The starting design is an antibody Fv whose heavy chain (HC) and light chain (LC) sit against the strands and neighboring loops of a DUF2845 domain-containing protein from an unclassified Pseudomonas. All structures and binding effects here are computed predictions, not lab measurements.

Target: MSLIILMALTALSAQASMRCENGIASEGDSTEQVLRKCGAPASRKQTGMIEDRRVLDRRKFIGTEEWVYVPRGGMYQHLIFEGSKLVRILSHR

Starting design: VH: QVHLEESGGGLVKPGGSLRLSCVASGFTFSSYDMSWIRQAPGKGLEWLSYINKGGTDTSNADSMKGRFTISRDNARSSLYLQVHSLRVEDTAVYYCARDYFDGSPQDAWFDHWGQGTLVTVSS VL: QSALTQPPSASGTPGQRVTISCSGSSSNIEKMYVHWYQQLPGTAPKLLIYSDDERPSGVPDRFSGSRSGTSASLAISGLRSEDEADYYCAAPELNSVATVFGTGTKVTVL

Computed backbone of the complex, before any changes:
Amino acid sequence: MSLIILMALTALSAQASMRCENGIASEGDSTEQVLRKCGAPASRKQTGMIEDRRVLDRRKFIGTEEWVYVPRGGMYQHLIFEGSKLVRILSHR
Amino acid sequence: QVHLEESGGGLVKPGGSLRLSCVASGFTFSSYDMSWIRQAPGKGLEWLSYINKGGTDTSNADSMKGRFTISRDNARSSLYLQVHSLRVEDTAVYYCARDYFDGSPQDAWFDHWGQGTLVTVSS
Amino acid sequence: QSALTQPPSASGTPGQRVTISCSGSSSNIEKMYVHWYQQLPGTAPKLLIYSDDERPSGVPDRFSGSRSGTSASLAISGLRSEDEADYYCAAPELNSVATVFGTGTKVTVL
């Protein structure tokens, strides 16, 4: 993966946020913060597990989740969590 | 009647600082998000900064990070923009605007604007 | 700064229809709602159209908006002398709270 591709993805991902009624949901927010800012999603599901890279013991894994918001006006937003941490926001009409 | 009135503009030298103010009336200020927008002479509109109704979350345009600080005082129905390290290209009319959010996380518009305050940066 | 592209000017005679284009990208207009602002000479901008095609109270129905793909359009039917102004489109950027404005179009009534 080239440095140019990484720089472009880093610039785009560094700005990922979702405006909600009670604040800005940003990458790094907890599930509790997102619920407080944005309310309950239309759906949430467990999507898998990943190795917890903050724990040196490789026997530790954390779950991944996808939350979908079906907002007024038809914009769908998919929030990807690793454990209780928001790591990616994908939005489309 | 919704009213927004900016003040604090003026002539300042490059490297200087200003604090812009916007006083709101005719609506419940604490129930609305707010933004600052500017317009350089003969140029278009540029969004600068956003603050949510509670004042807990803010965002600045990427080109302005580190130089602008938005804040609000809901008890005084007032919005502020602290601008630092001013440059000649910051010469513009600065508008405060009510930043209306319509349920969808990505649908918002500026439904009311002040008349603006002129900032002139000249050596 | 990724401004939306508008023609610098448009003109018509009273009663004619004038359209103003607004070109964006997949990170804004394609996926986000478009809003339009009218700026009369020497005044602050005023909301004219929101959410692609909705009119605020007090905006006459001769103003209309549309959006398709990465482009949006404002139409002014029944052009009047008071419509002489600058017109700006605007859209949010995807995955951001930032708003990007168009470059502006000066409408002249001949």

Residues are numbered sequentially along each chain, not by an antibody scheme. Target R19 forms salt bridges with HC D33 and D99, while HC Y50, HC F101 and LC V97 pack around it. The second HC binding loop covers target G23 and I24, and the third reaches target P71, R72 and M75. LC N95 and S96 hydrogen-bond to target S17, backbone to backbone.

Think of the first variant, HC K53R/LC K31F, as a downgrade to predicted binding. HC K53 starts in a salt bridge with target E21, and LC K31 lies against target M75. Arginine keeps the charge and phenylalanine often suits methionine, yet the variant cannot be placed reliably, so the cause is unclear.

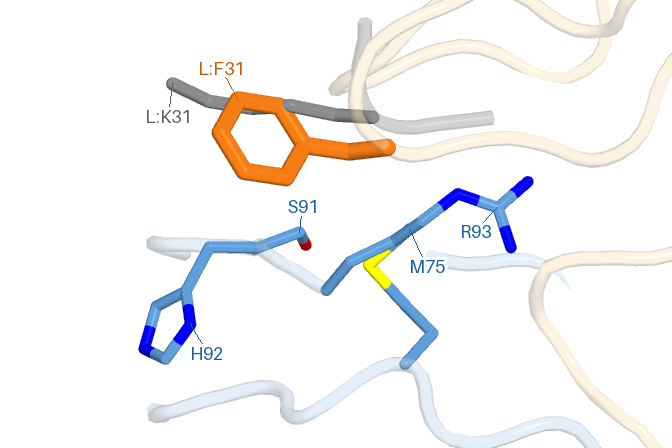
LC K31F laid onto the earlier pose near target M75, S91 and R93, with the old side chain gray, the new one orange and target residues blue. In every panel, a dashed line is a polar contact in that particular model; some don't hold up in repeat predictions, and the text doesn't count them.

Benchmarked against the starting design, HC F101I/LC N95K ranks lower for predicted binding. HC F101 originally covers target R19, C20 and E21, while LC N95 touches target A16 and hydrogen-bonds to S17 and S91. The new arrangement is uncertain. Losing the flat ring or replacing a compact amide with a long, charged lysine could each be responsible.

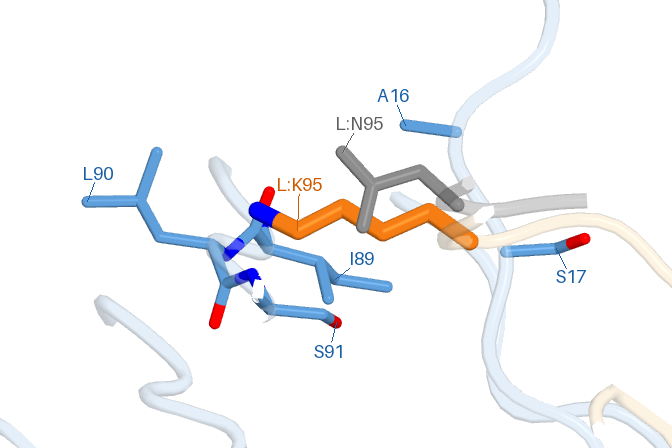
LC N95K laid onto the earlier pose, with target A16, S17 and S91.

For HC T58A/S104N, the direction of predicted binding is sharply downward. HC T58 only grazes target I24, and HC S104 rests against target R72. These modest contacts do not explain so large a drop, and no dependable structure emerges for the variant.

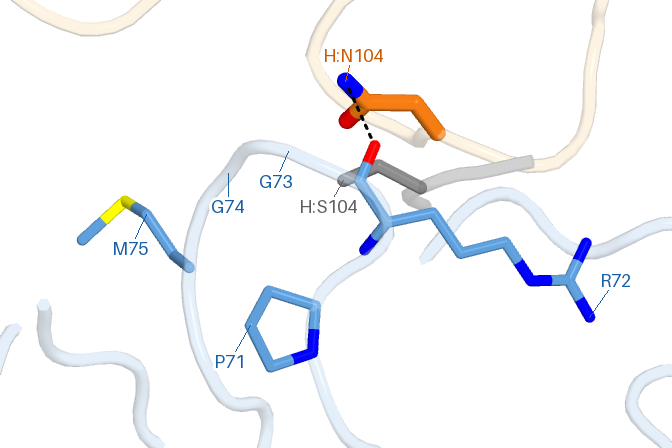
HC S104N beside the target stretch from P71 to M75.

For the HC D57K variant, the computed affinity declines steeply. The aspartate packs against target G23 and I24, hydrogen-bonds to the I24 backbone and forms a salt bridge with target K37. Where the lysine settles is unresolved, but it cannot accept a hydrogen bond through its charged side chain, and it probably turns attraction to K37 into repulsion.

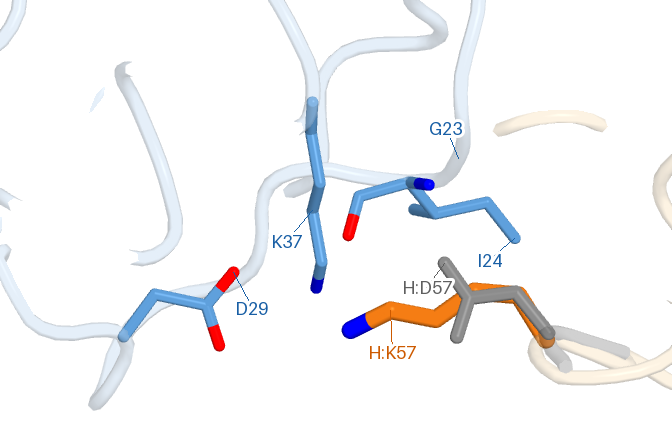
HC D57K laid onto the earlier pose, with target G23, I24, D29 and K37.

When introduced into this binder, HC D57M/T58Y greatly impairs modelled binding. Methionine cannot reproduce the aspartate's polar links to target I24 and K37, and tyrosine adds bulk where threonine just brushes I24. With no trustworthy pose, neither mutation can be singled out, though the result fits a need for the acid at HC 57.

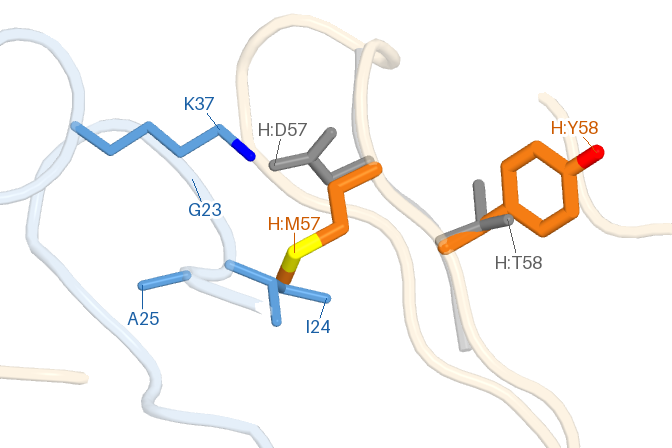
HC D57M/T58Y laid onto the earlier pose, near target G23, I24 and K37.

Think of HC N52F/LC K31I as a large upgrade to predicted binding. HC N52 touches only target G23, whereas the phenylalanine spreads across N22 as well. Glycine leaves its backbone exposed, offering a plausible seat for a flat ring. LC 31 trades packing against target M75 for a backbone hydrogen bond to target R93, and shedding a positive charge near that arginine may help.

Either mutation could drive the gain, which comes despite lost contacts from HC F101, HC P105 and LC Y33 to target E21, M18 and G73, respectively. Both mutations carry forward.

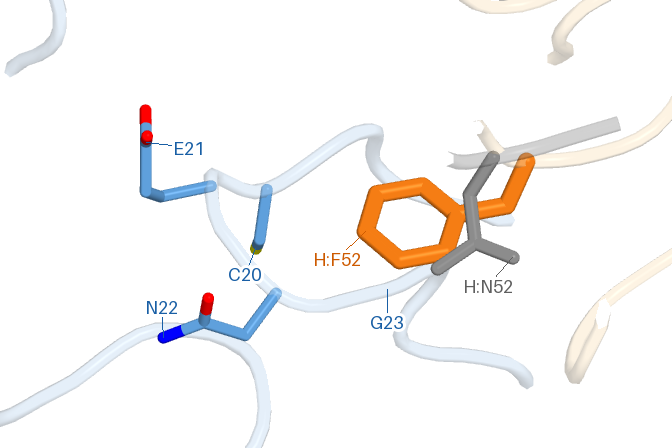
HC N52F with target C20, E21, N22 and G23.

Compared with this new best design so far, HC F101L ranks lower for predicted binding. Both side chains lie against target R19, and LC I31 even picks up a contact with target M75. The likely difference is the quality of the packing, since an aromatic face can attract arginine's positive charge in a way leucine cannot.

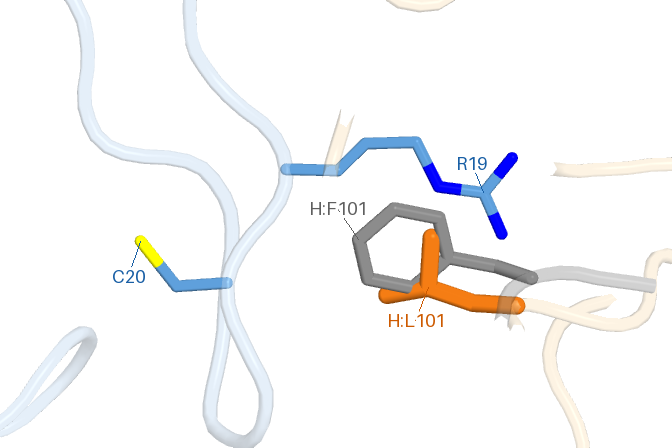
HC F101L next to target R19 and C20.

With LC V97M, predicted binding heads steeply downward. Methionine touches target R19 and I24 just as valine does, and HC F101 regains target E21, so the contacts alone give no explanation. Perhaps the short, branched valine fits a space that a longer, more flexible chain disturbs.

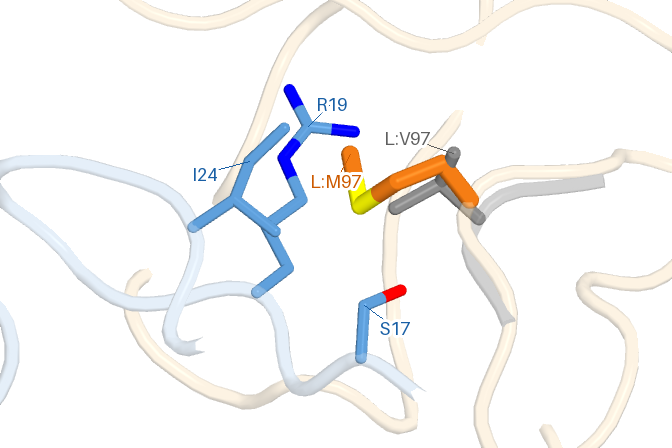
LC V97M with target S17, R19 and I24.

For HC F101D/LC V97E, the expected affinity falls a long way. Two acids near target R19 might sound attractive, but that arginine already has acidic partners. The mutations replace nonpolar side chains covering target R19 and I24, and the variant finds no convincing pose. Burying extra charge probably costs more than it returns.

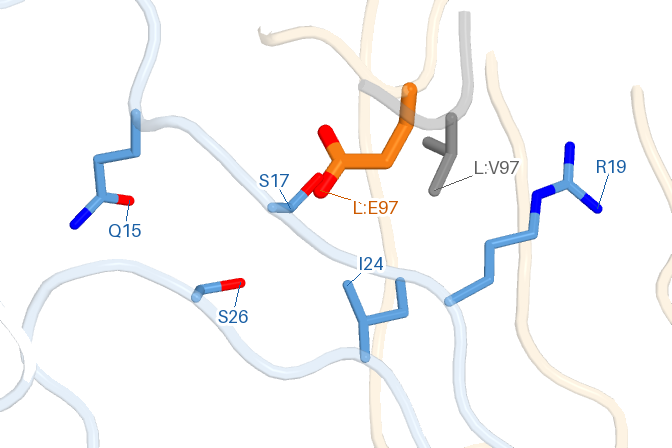
LC V97E laid onto the earlier pose, near target S17, R19 and I24.

Introducing HC P105H/A108N improves predicted binding. HC 105 moves from target P71 and Q77 to G73, and the longer asparagine at HC 108 packs against target R19, which alanine hardly reaches. Their neighbors adjust too. HC Q106 gains a hydrogen bond to the target R19 backbone and a contact with Q77, while HC S104 loses one hydrogen bond to the target R72 backbone and gains one to G73.

Removing proline may free the loop to settle differently, although the asparagine could matter as much. The pair joins the best design so far.

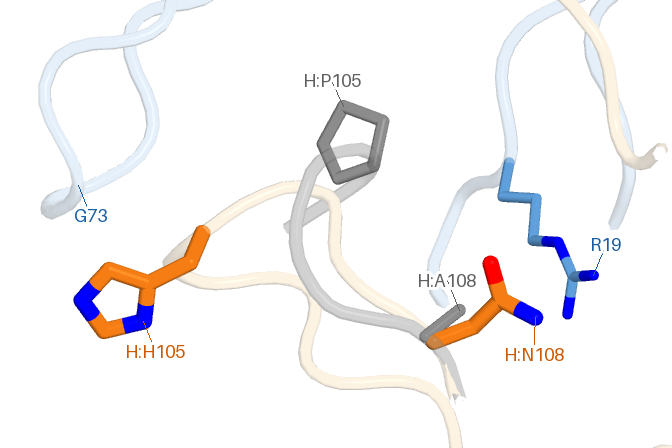
HC P105H/A108N with target R19 and G73, the old binder laid onto the new pose.

Think of HC S104E/LC M32L as roughly neutral for predicted binding. The serine packs against and hydrogen-bonds to target R72, whereas glutamate only skims P71 and R72, forming no salt bridge despite its charge. Meanwhile, leucine at LC 32 firms up a faint contact with target M75. The effects may cancel, or both may be small, and neither mutation is kept.

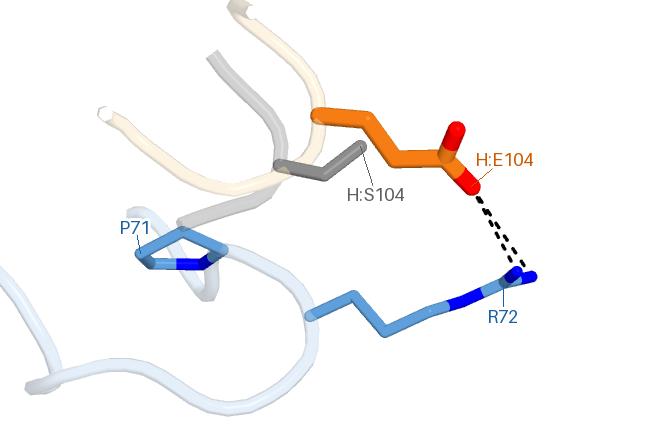
HC S104E beside target P71 and R72.

Benchmarked against the best design so far, LC L94G ranks higher for modelled binding. Leucine's packing against target S91 gives way to a hydrogen bond from the glycine backbone. LC I31 now touches S91 and lets go of target M75, and the LC V97 backbone gains a bond to target S17, although HC S104 and H105 lose their hold on target G73. Glycine's flexibility plausibly lets the LC loop fit the target strands more closely. This mutation is kept.

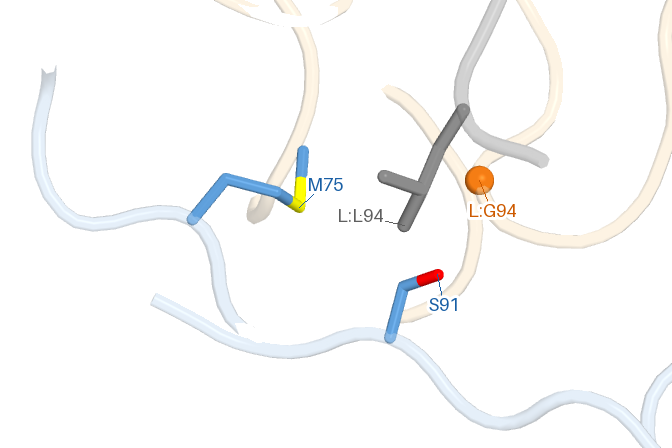
LC L94G with target M75 and S91.

For HC Q106G, the predicted direction of binding is strongly downward. Glutamine hydrogen-bonds to the target R19 backbone while lying against P71, M75 and Q77, linking two stretches of the target. Glycine retains only a glancing contact with M75, and LC I31 also loses its bond to target R93. Renewed packing of HC H105 against target G73 apparently cannot make up for that.

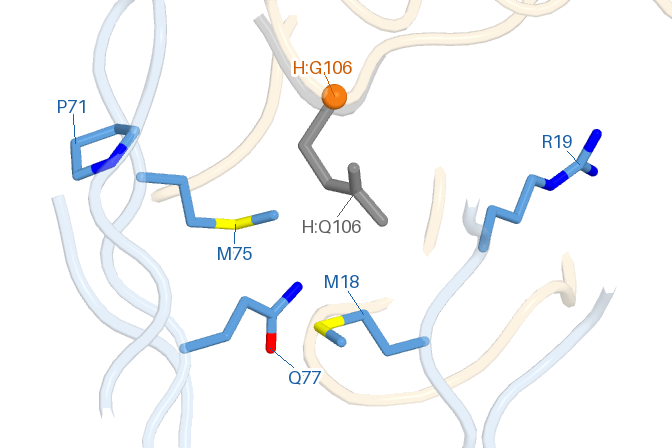
HC Q106G among target R19, P71, M75 and Q77.

For the HC Y50F/D57N variant, the computed affinity drops heavily. Both mutations look conservative: one removes a hydroxyl from the ring over target R19 and I24, and the other neutralizes the partner of target K37. The resulting pose is uncertain. Losing the salt bridge would fit the other HC D57 variants, but the hydroxyl may also count.

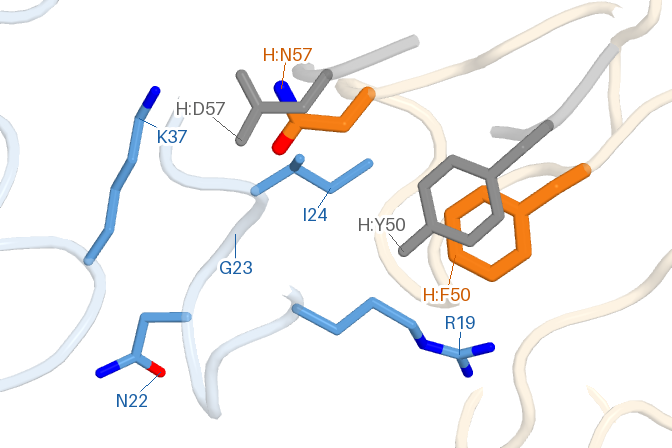
HC Y50F/D57N with target R19, G23, I24 and K37.

When introduced into the best design so far, HC F52L/H105W severely impairs predicted binding. Leucine keeps target N22 and G23 but loses E21, which the phenylalanine now reaches, while tryptophan presses more fully against target R72 and G73. HC Y50 and D99 gain hydrogen bonds to target R19, yet LC V97 loses its backbone bonds to S17 and R19, and HC D62 leaves target A14. These distant changes suggest that one or both mutations shift the whole binder.

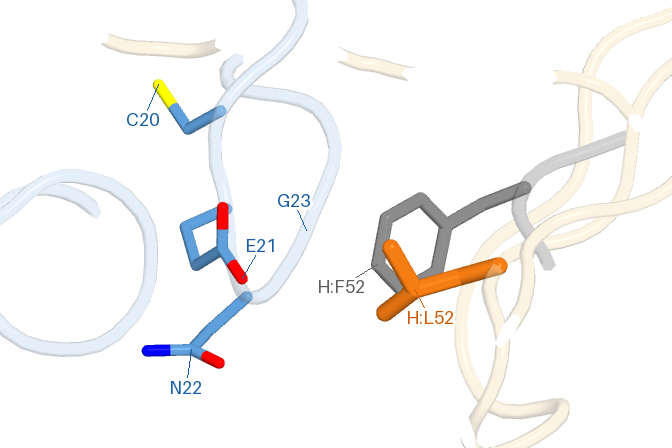
HC F52L beside target C20, E21, N22 and G23.

The best design overall combines HC N52F/P105H/A108N with LC K31I/L94G. Its interface is modelled with confidence, and it is predicted to bind far better than the start.

Final design: VH: QVHLEESGGGLVKPGGSLRLSCVASGFTFSSYDMSWIRQAPGKGLEWLSYIFKGGTDTSNADSMKGRFTISRDNARSSLYLQVHSLRVEDTAVYYCARDYFDGSHQDNWFDHWGQGTLVTVSS VL: QSALTQPPSASGTPGQRVTISCSGSSSNIEIMYVHWYQQLPGTAPKLLIYSDDERPSGVPDRFSGSRSGTSASLAISGLRSEDEADYYCAAPEGNSVATVFGTGTKVTVL

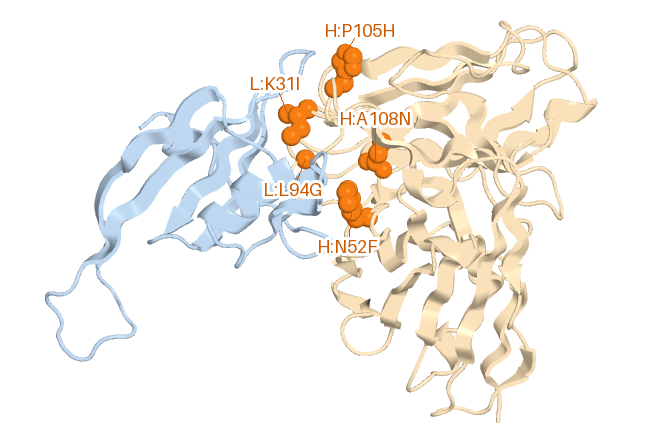
The whole final complex, with the target pale blue, the binder pale orange and side chains that differ from the start as orange spheres.

So what does this target want? The predictions favor a mixed pocket around target R19: acids at HC 33 and 99, aromatic rings at HC 50 and 101, and a compact valine at LC 97. They also favor aspartate at HC 57 for target I24 and K37, and glutamine at HC 106 to span the target R19 backbone and the patch around M75. Along target S17 and S91, LC 94 to 97 work largely through backbone hydrogen bonds, with glycine preferred over leucine at 94.

Phenylalanine at HC 52, over target E21 to G23, is favored together with uncharged isoleucine at LC 31. Histidine at HC 105 and asparagine at HC 108 are likewise supported only as a pair. The predictions argue against giving up the acid at HC 57, stripping the side chain from HC 106, lengthening LC 97, or replacing the nonpolar cover on target R19 with more charge.